A cysteine in a short loop, just past the end of a lysine-bearing helix, marked the site considered here on a sucrose phosphatase-like domain-containing protein from Bacillales.

Target sequence: MRMFASDLDRTLIYSNKALDDFGQSAESLIGVERKDDKEIAFMTSKALKMLKEISAQMLFVPVTTRTFEQYQRIFIFQESFNFPYAVTSNGANIHYNGTSMEEWSCIVRKRLKAECALLEEMMERSQGFELKGKIKTAENLFFYYILEEKLTAAAKEDIIRLAESFGWRISHQGRKLYFIPNPICKGEAVKFIKDREGINKVFGAGDSVLDHDFLKICDYPYVPNHGELAANKSLSHPYLISNNAGAEAGEEILNDIFNNIQERV

Starting minibinder, 79 residues: MRFRFFRSEEKEEFLEFLEEMLSAFILMLEFLEEMLEKFGDDEGSEEYEELLFLYYFFRFIVRILFLMREEIKEEFEEQ

The predicted pose of the binder on its target:
């Protein structure tokens, strides 16, 4: 049995902001997410077609930092597909057929009590770095800064070291500096689904340090060329890095997975 | 802190003991959370403050037990 576990934003789907970052236009792309009657995220037509073919032949699992509510804004996934699982809030939640899995939520809550500092405690400690930017929380589970200034490598290392001592992790994605407790982990959620479904071959796609948590257990770990993991040459993990960036990277990754499943002996 | 065991069976028995203690203290935390929620409208009371103190005290104990378990697991990997 096979599974494709994938991050969404900046991996398979691309906002207007992301497209602008890559010098791309939404004009030739398919809108897949809607907010206030406006399309706000996109895929290439071929990428969408390939995802449909892949999801018909293996278990596709979206694995996202988005809340379930934010995930549901991706109308094409709700209207045109039937994905059994969604991993939301960076692994804090698993939804099965649209309903939250209490067994998983219970595991996460127990680990949060034992393995890491409270959200408020970590937030208080983070203020010692005098970071300039807004602080936002996600469902009272984790938080991030929207930074106004770039961090030095030394400051980033100090922040990482502090967070780790409290059982938390750091992920820096563009202007957002995420603080996420160790028990809230995409990898653990993907492993839970893998074991539950008896999966023995895993394709993966993701762009950030947070995605490495599940990419490291994949047989085929794809990373878009523009991703944080592609820029980090110090890691010895054998990622399959796309040639293209932006929306074309998402298409390339899906096309490669589709071709892989057609060529299997 | 490093633990020394003469046999691998002793290591496993101690790990099982730690797992049982963690489970028990987590149940205690869940109970205290229920109590704190019930007294949430009375946050200035002495009873609420006593419950809150116990809650943080048991969190401290759970944290210690967790760290001990992880340290012993690392020693298994080294041996």
């Amino acid at each position: 049995m096979r599974m494709f576990a994938s991050d969404l934003d900046r991996t398979l789907i691309y906002s207007n902001k992301a497209l602008d970052d890559f010098g791309q236009s939404a004009e030739s792309l398919i809108g897949v997410e809607r907010k206030d009657d406006k399309e706000i995220a996109f895929m290439t037509s071929k990428a969408l077609k390939m995802l449909k073919e892949i999801s018909a032949q293996m278990l596709f699992v979206p694995v996202t930092t988005r809340t379930f509510e934010q995930y549901q804004r991706i109308f094409i996934f709700q209207e045109s597909f039937n994905f059994p699982y969604a991993v939301t809030s960076n692994g804090a939640n698993i939804h099965y057929n649209g309903t939250s899995m209490e067994e998983w939520s219970c595991i996460v809550r127990k680990r949060l009590k034992a393995e890491c500092a409270l959200l408020e405690e970590m937030m208080e400690r983070s203020q010692g770095f005098e970071l300039k930017g807004k602080i936002k929380t996600a469902e009272n589970l984790f938080f991030y800064y929207i930074l106004e200034e770039k961090l030095t490598a030394a400051a980033k290392e100090d922040i990482i070291r502090l967070a780790e001592s409290f059982g938390w992790r750091i992920s820096h994605q563009g202007r957002k500096l995420y603080f996420i407790p160790n028990p809230i982990c995409k990898g653990e959620a993907v492993k839970f689904i893998k074991d539950r479904e008896g999966i023995n071959k895993v394709f993966g796609a993701g762009d950030s340090v947070l995605d490495h948590d599940f990419l490291k257990i994949c047989d085929y770990p794809y990373v878009p060329n523009h991703g944080e993991l592609a820029a980090n040459k110090s890691l010895s993990h054998p990622y399959l890095i796309s040639n293209n960036a932006g929306a074309e990277a998402g298409e390339e990754i899906l096309n490669d997975i589709f071709n892989n499943i057609q060529e299997r002996v | 802190m490093r633990f020394r065991f003469f046999r691998s069976e002793e290591k496993e028995e101690f790990l099982e003991f730690l797992e049982e203690m963690l489970s028990a203290f987590i149940l205690m935390l869940e109970f205290l959370e229920e109590m704190l929620e019930k007294f949430g409208d009375d946050e200035g009371s002495e009873e609420y403050e006593e419950l809150l103190f116990l809650y943080y005290f048991f969190r401290f104990i759970v944290r210690i037990l967790f760290l001990m378990r992880e340290e012993i697991k690392e020693e298994f990997e080294e041996q």

All structures and outcomes below were predicted by a model, and none was checked by experiment. Each mutant was made from the parent, meaning the best design up to that point. Mutations were always in the binder, and residues numbered above 100 belong to the target.

Given E to D at position 33 in helix 1 and R to L at position 69 in helix 2, the model expected diminished binding. One mutation shortened an acidic side chain and the other removed a positive charge. Neither the starting design nor the mutant could be placed reliably on the target, so no contact explained the loss.

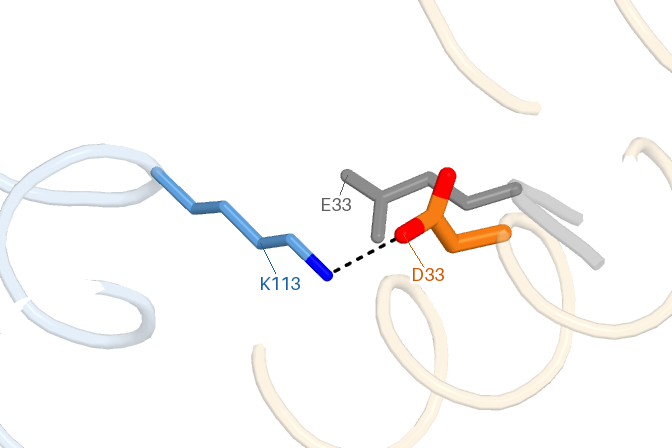
E to D at position 33 near target K113, with the old side chain gray, the new one orange and the target residue blue. Dashes in these pictures mark polar contacts in a single prediction; a bond that most other predictions lack is treated as absent in the text.

Against the parent, E to H at position 30 with R to M at position 59 lost on predicted binding. Each helix gave up a charged residue, but the binder's placement stayed uncertain and the two effects could not be separated.

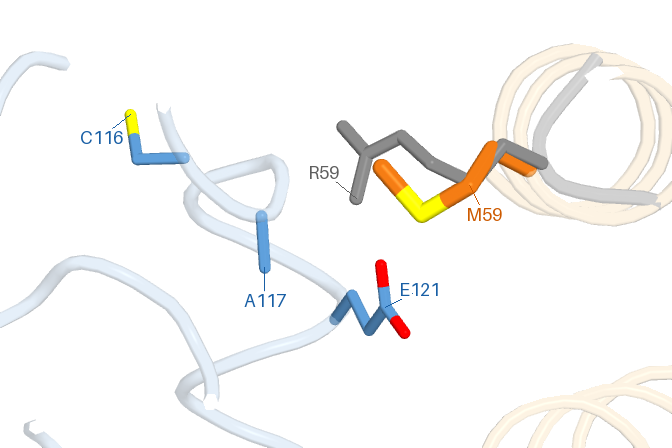
R to M at position 59 near target C116, A117 and E121, with the old binder laid onto the new pose.

With R to V at position 59 applied alone, modelled binding was reduced. Valine is short and branched, without arginine's charge or side-chain hydrogen bonds. No dependable structure showed which difference mattered.

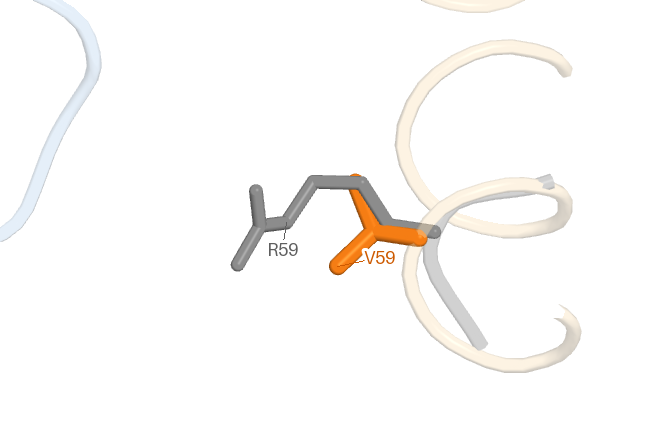
R to V at position 59, with the old binder laid onto the new pose.

Given R to W at position 59, the model again expected weaker binding, still without a settled pose. Since both a small and a large hydrophobic replacement had fallen short, size alone was probably not what arginine supplied.

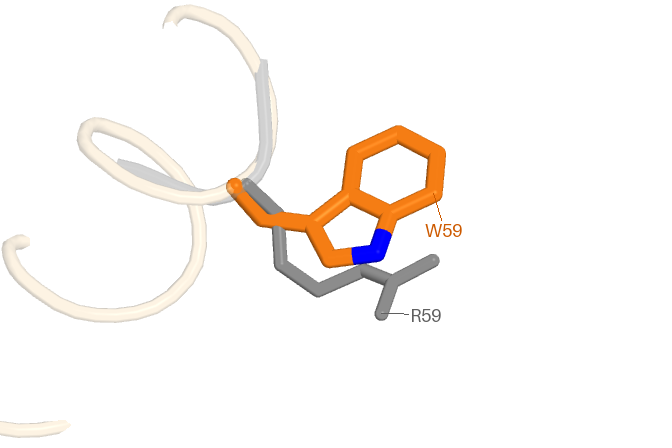
R to W at position 59, with the old binder overlaid on the new pose.

Compared with the parent, the mutant with R to G at position 59 plus R to K at position 63 was predicted to bind less well. Lysine kept the charge at 63, whereas glycine removed the side chain at 59 and may have loosened helix 2. The docking was too uncertain to say more.

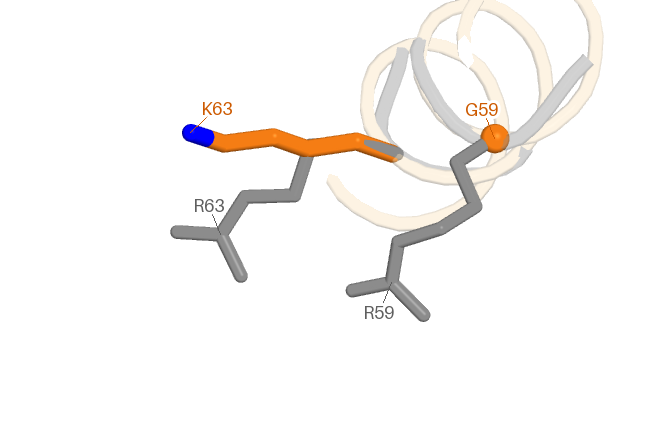
R to G at position 59 and R to K at position 63, with the old binder laid onto the new pose.

With I to A at position 26 and R to E at position 69, predicted binding fell. This pair trimmed a hydrophobic side chain on helix 1 and reversed a charge on helix 2, but offered no trustworthy contacts to interpret.

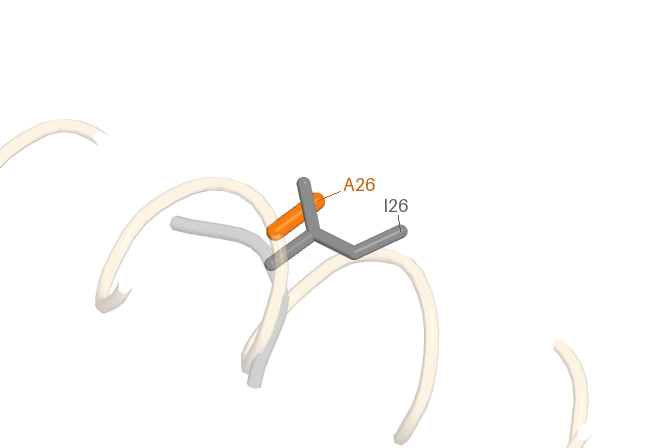
I to A at position 26, with the old binder overlaid on the new pose.

Given Y to R at position 56, the model expected essentially unaltered binding. Exchanging an aromatic ring for a positive charge on helix 2 left the pose unresolved, and the starting design remained the parent.

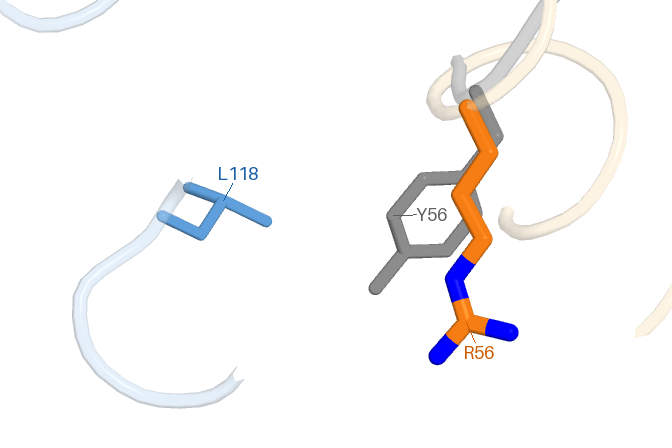
Y to R at position 56 beside target L118.

Against the parent, R to F at position 63 with F to H at position 66 won on predicted binding. For the first time, the binder took a well-defined position. On helix 2, F63 lay against target E115, C116, S165, F166 and G167, while H66 rested on E115 about a turn away. A flat, nonpolar ring plausibly suited the cysteine and phenylalanine better than arginine had, and polar histidine may have been a better neighbor for the glutamate. Neither mutation was tried alone, so they shared the credit, and both were carried forward.

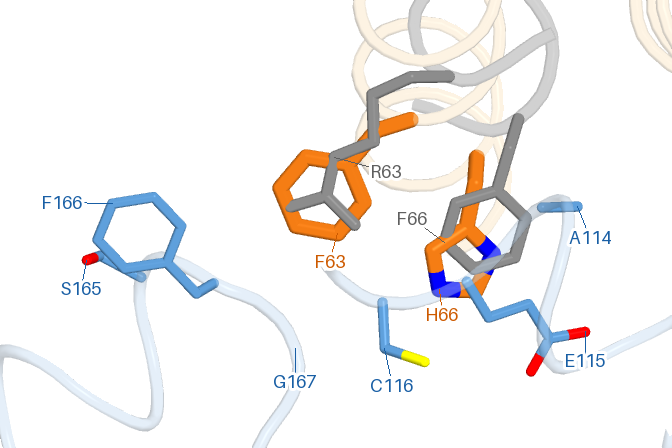
R to F at position 63 and F to H at position 66 among target A114, E115, C116, S165, F166 and G167.

With L to I at position 29 applied, computed binding was enhanced. On helix 1, leucine had only grazed target K113, whereas isoleucine settled against it. Moving the branch closer to the backbone may have improved the fit to the lysine's hydrocarbon stem. This mutant became the parent.

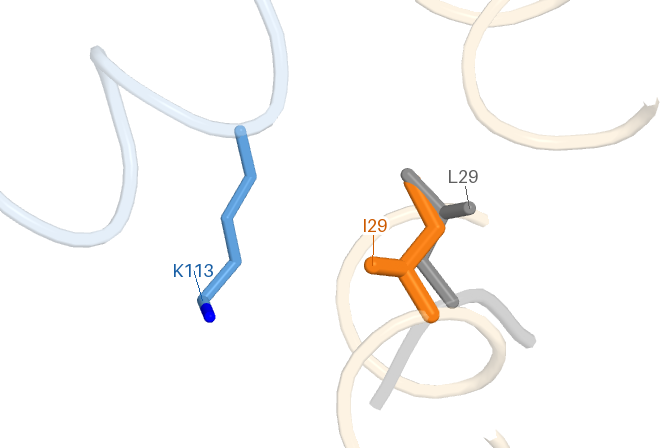
L to I at position 29 beside target K113.

Given Y to E at position 56 and R to L at position 59, the model expected greatly diminished binding. In the parent, Y56 had leaned on target L118, and R59 had hydrogen-bonded to the backbone of L112 and C116 while lying against K113 and L118. The mutant no longer docked reliably. Leucine's side chain cannot donate hydrogen bonds to backbone carbonyls, an explanation consistent with the earlier losses at 59. Placing a glutamate beside nonpolar L118 may also have hurt.

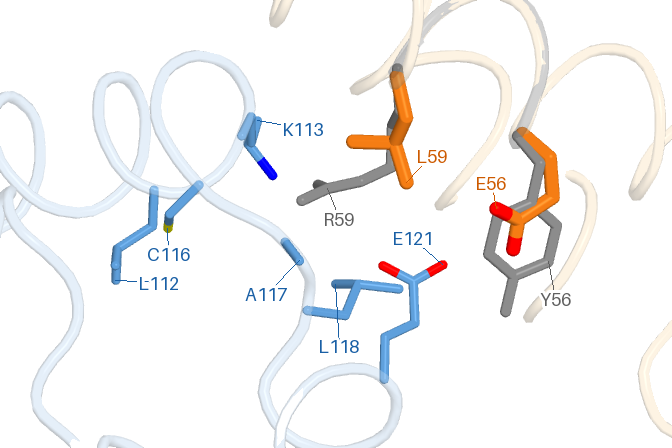
R to L at position 59 and Y to E at position 56 near target L112, K113, C116 and L118, with the mutant laid onto the parent's pose.

Set against the parent, Y to V at position 55 with Y to W at position 56 was predicted to lose on binding. Residue 55 only brushed target L118 before and after, but W56 lay against E120, E121 and E124, where Y56 had met L118. Elsewhere, binder E30 exchanged packing on K113 for a salt bridge, F60 reached F166 and F63 gained contact with S165. However, I26 lost its packing on A114, as did I29 on K113. The larger ring may have shifted the binder at the expense of helix 1, although the valine could have contributed.

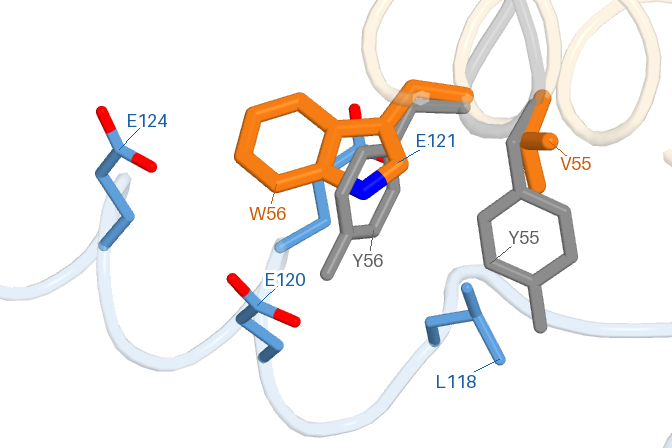
Y to W at position 56 and Y to V at position 55 near target L118, E120, E121 and E124, with the old binder laid onto the new pose.

With K to G at position 11 and E to R at position 78, modelled binding was roughly maintained. These positions, on helices 1 and 2 respectively, made no lasting target contact in either form, which probably explained the tie. The parent was kept.

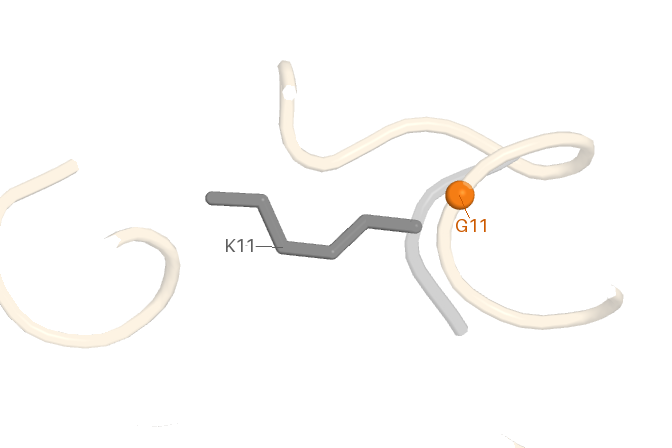
K to G at position 11 of the binder.

Given E to Y at position 30 and F to S at position 63, the model expected far weaker binding. E30 had rested on target K113, and F63 had covered E115, C116, F166 and G167, but the mutant had no dependable placement. Small, polar serine was unlikely to replace the ring's broad contact. Losing the acid beside K113 could have added to the cost.

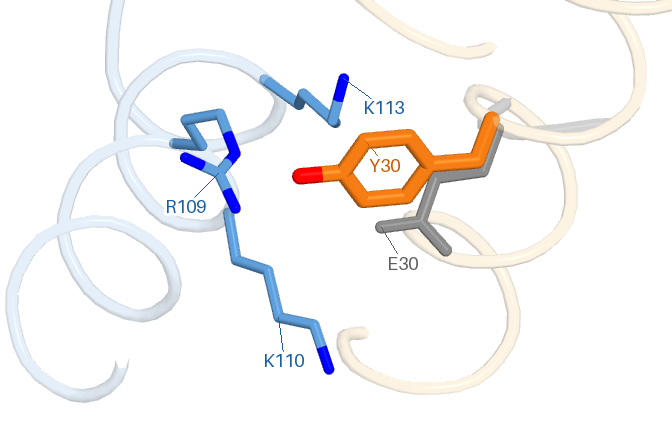
E to Y at position 30 near target R109, K110 and K113, with the mutant laid onto the parent's pose.

Against the parent, I to V at position 26 with V to A at position 62 was predicted to win on binding. Both original side chains had pressed on target A114. Afterward, A62 kept that contact while V26 met K110. Trimming the pair perhaps let the two helices sit more comfortably around A114, though their separate contributions were unknown. Both mutations were kept.

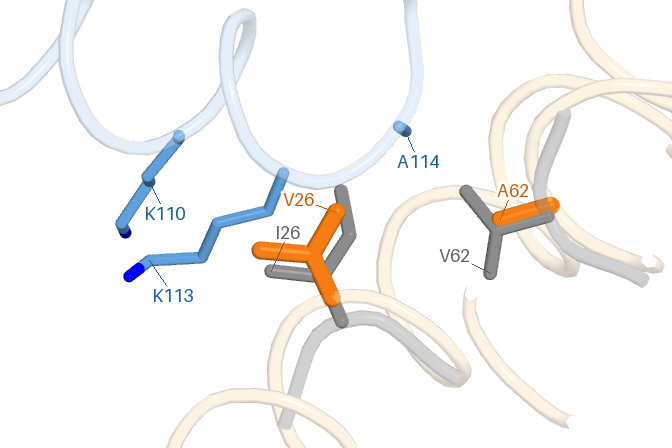
I to V at position 26 and V to A at position 62 near target K110, K113 and A114.

That mutant was the best design overall, with predicted binding far better than the start's. It carried V26, I29, A62, F63 and H66 in place of the original residues.

Final sequence: MRFRFFRSEEKEEFLEFLEEMLSAFVLMIEFLEEMLEKFGDDEGSEEYEELLFLYYFFRFIAFILHLMREEIKEEFEEQ

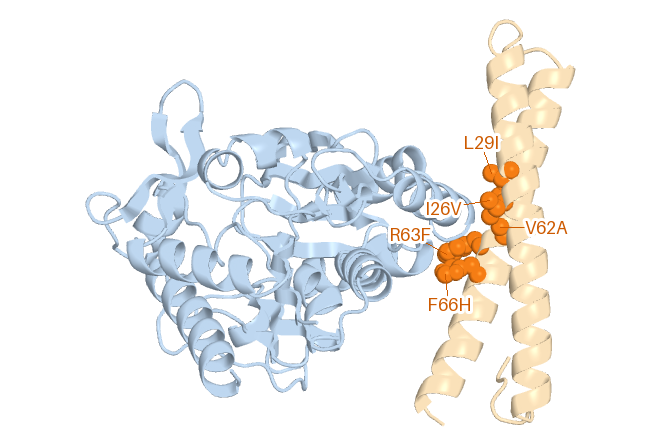
The final complex, with the target pale blue, the binder pale orange and side chains that differ from the start as orange spheres.

The predictions favored a binder whose helix 2 presented arginine at 59, hydrogen-bonded to the target backbone at L112, K113 and C116, and an aromatic ring at 63, across E115, C116, F166 and G167. Around these, tyrosine at 56 met L118, a small alanine at 62 fitted against A114, and E115 was engaged by histidine at 66 and a salt bridge from arginine at 69. On helix 1, the favored design used branched hydrophobic residues, V26 against K110 and I29 against K113. Glutamates also flanked K113, with E30 packing against it and E33 forming a salt bridge.

The predictions argued most clearly against replacing R59. On the weaker evidence of paired mutations, they also disfavored serine at 63, glutamate or tryptophan at 56, and disturbing the charged side chains at 30, 33 and 69.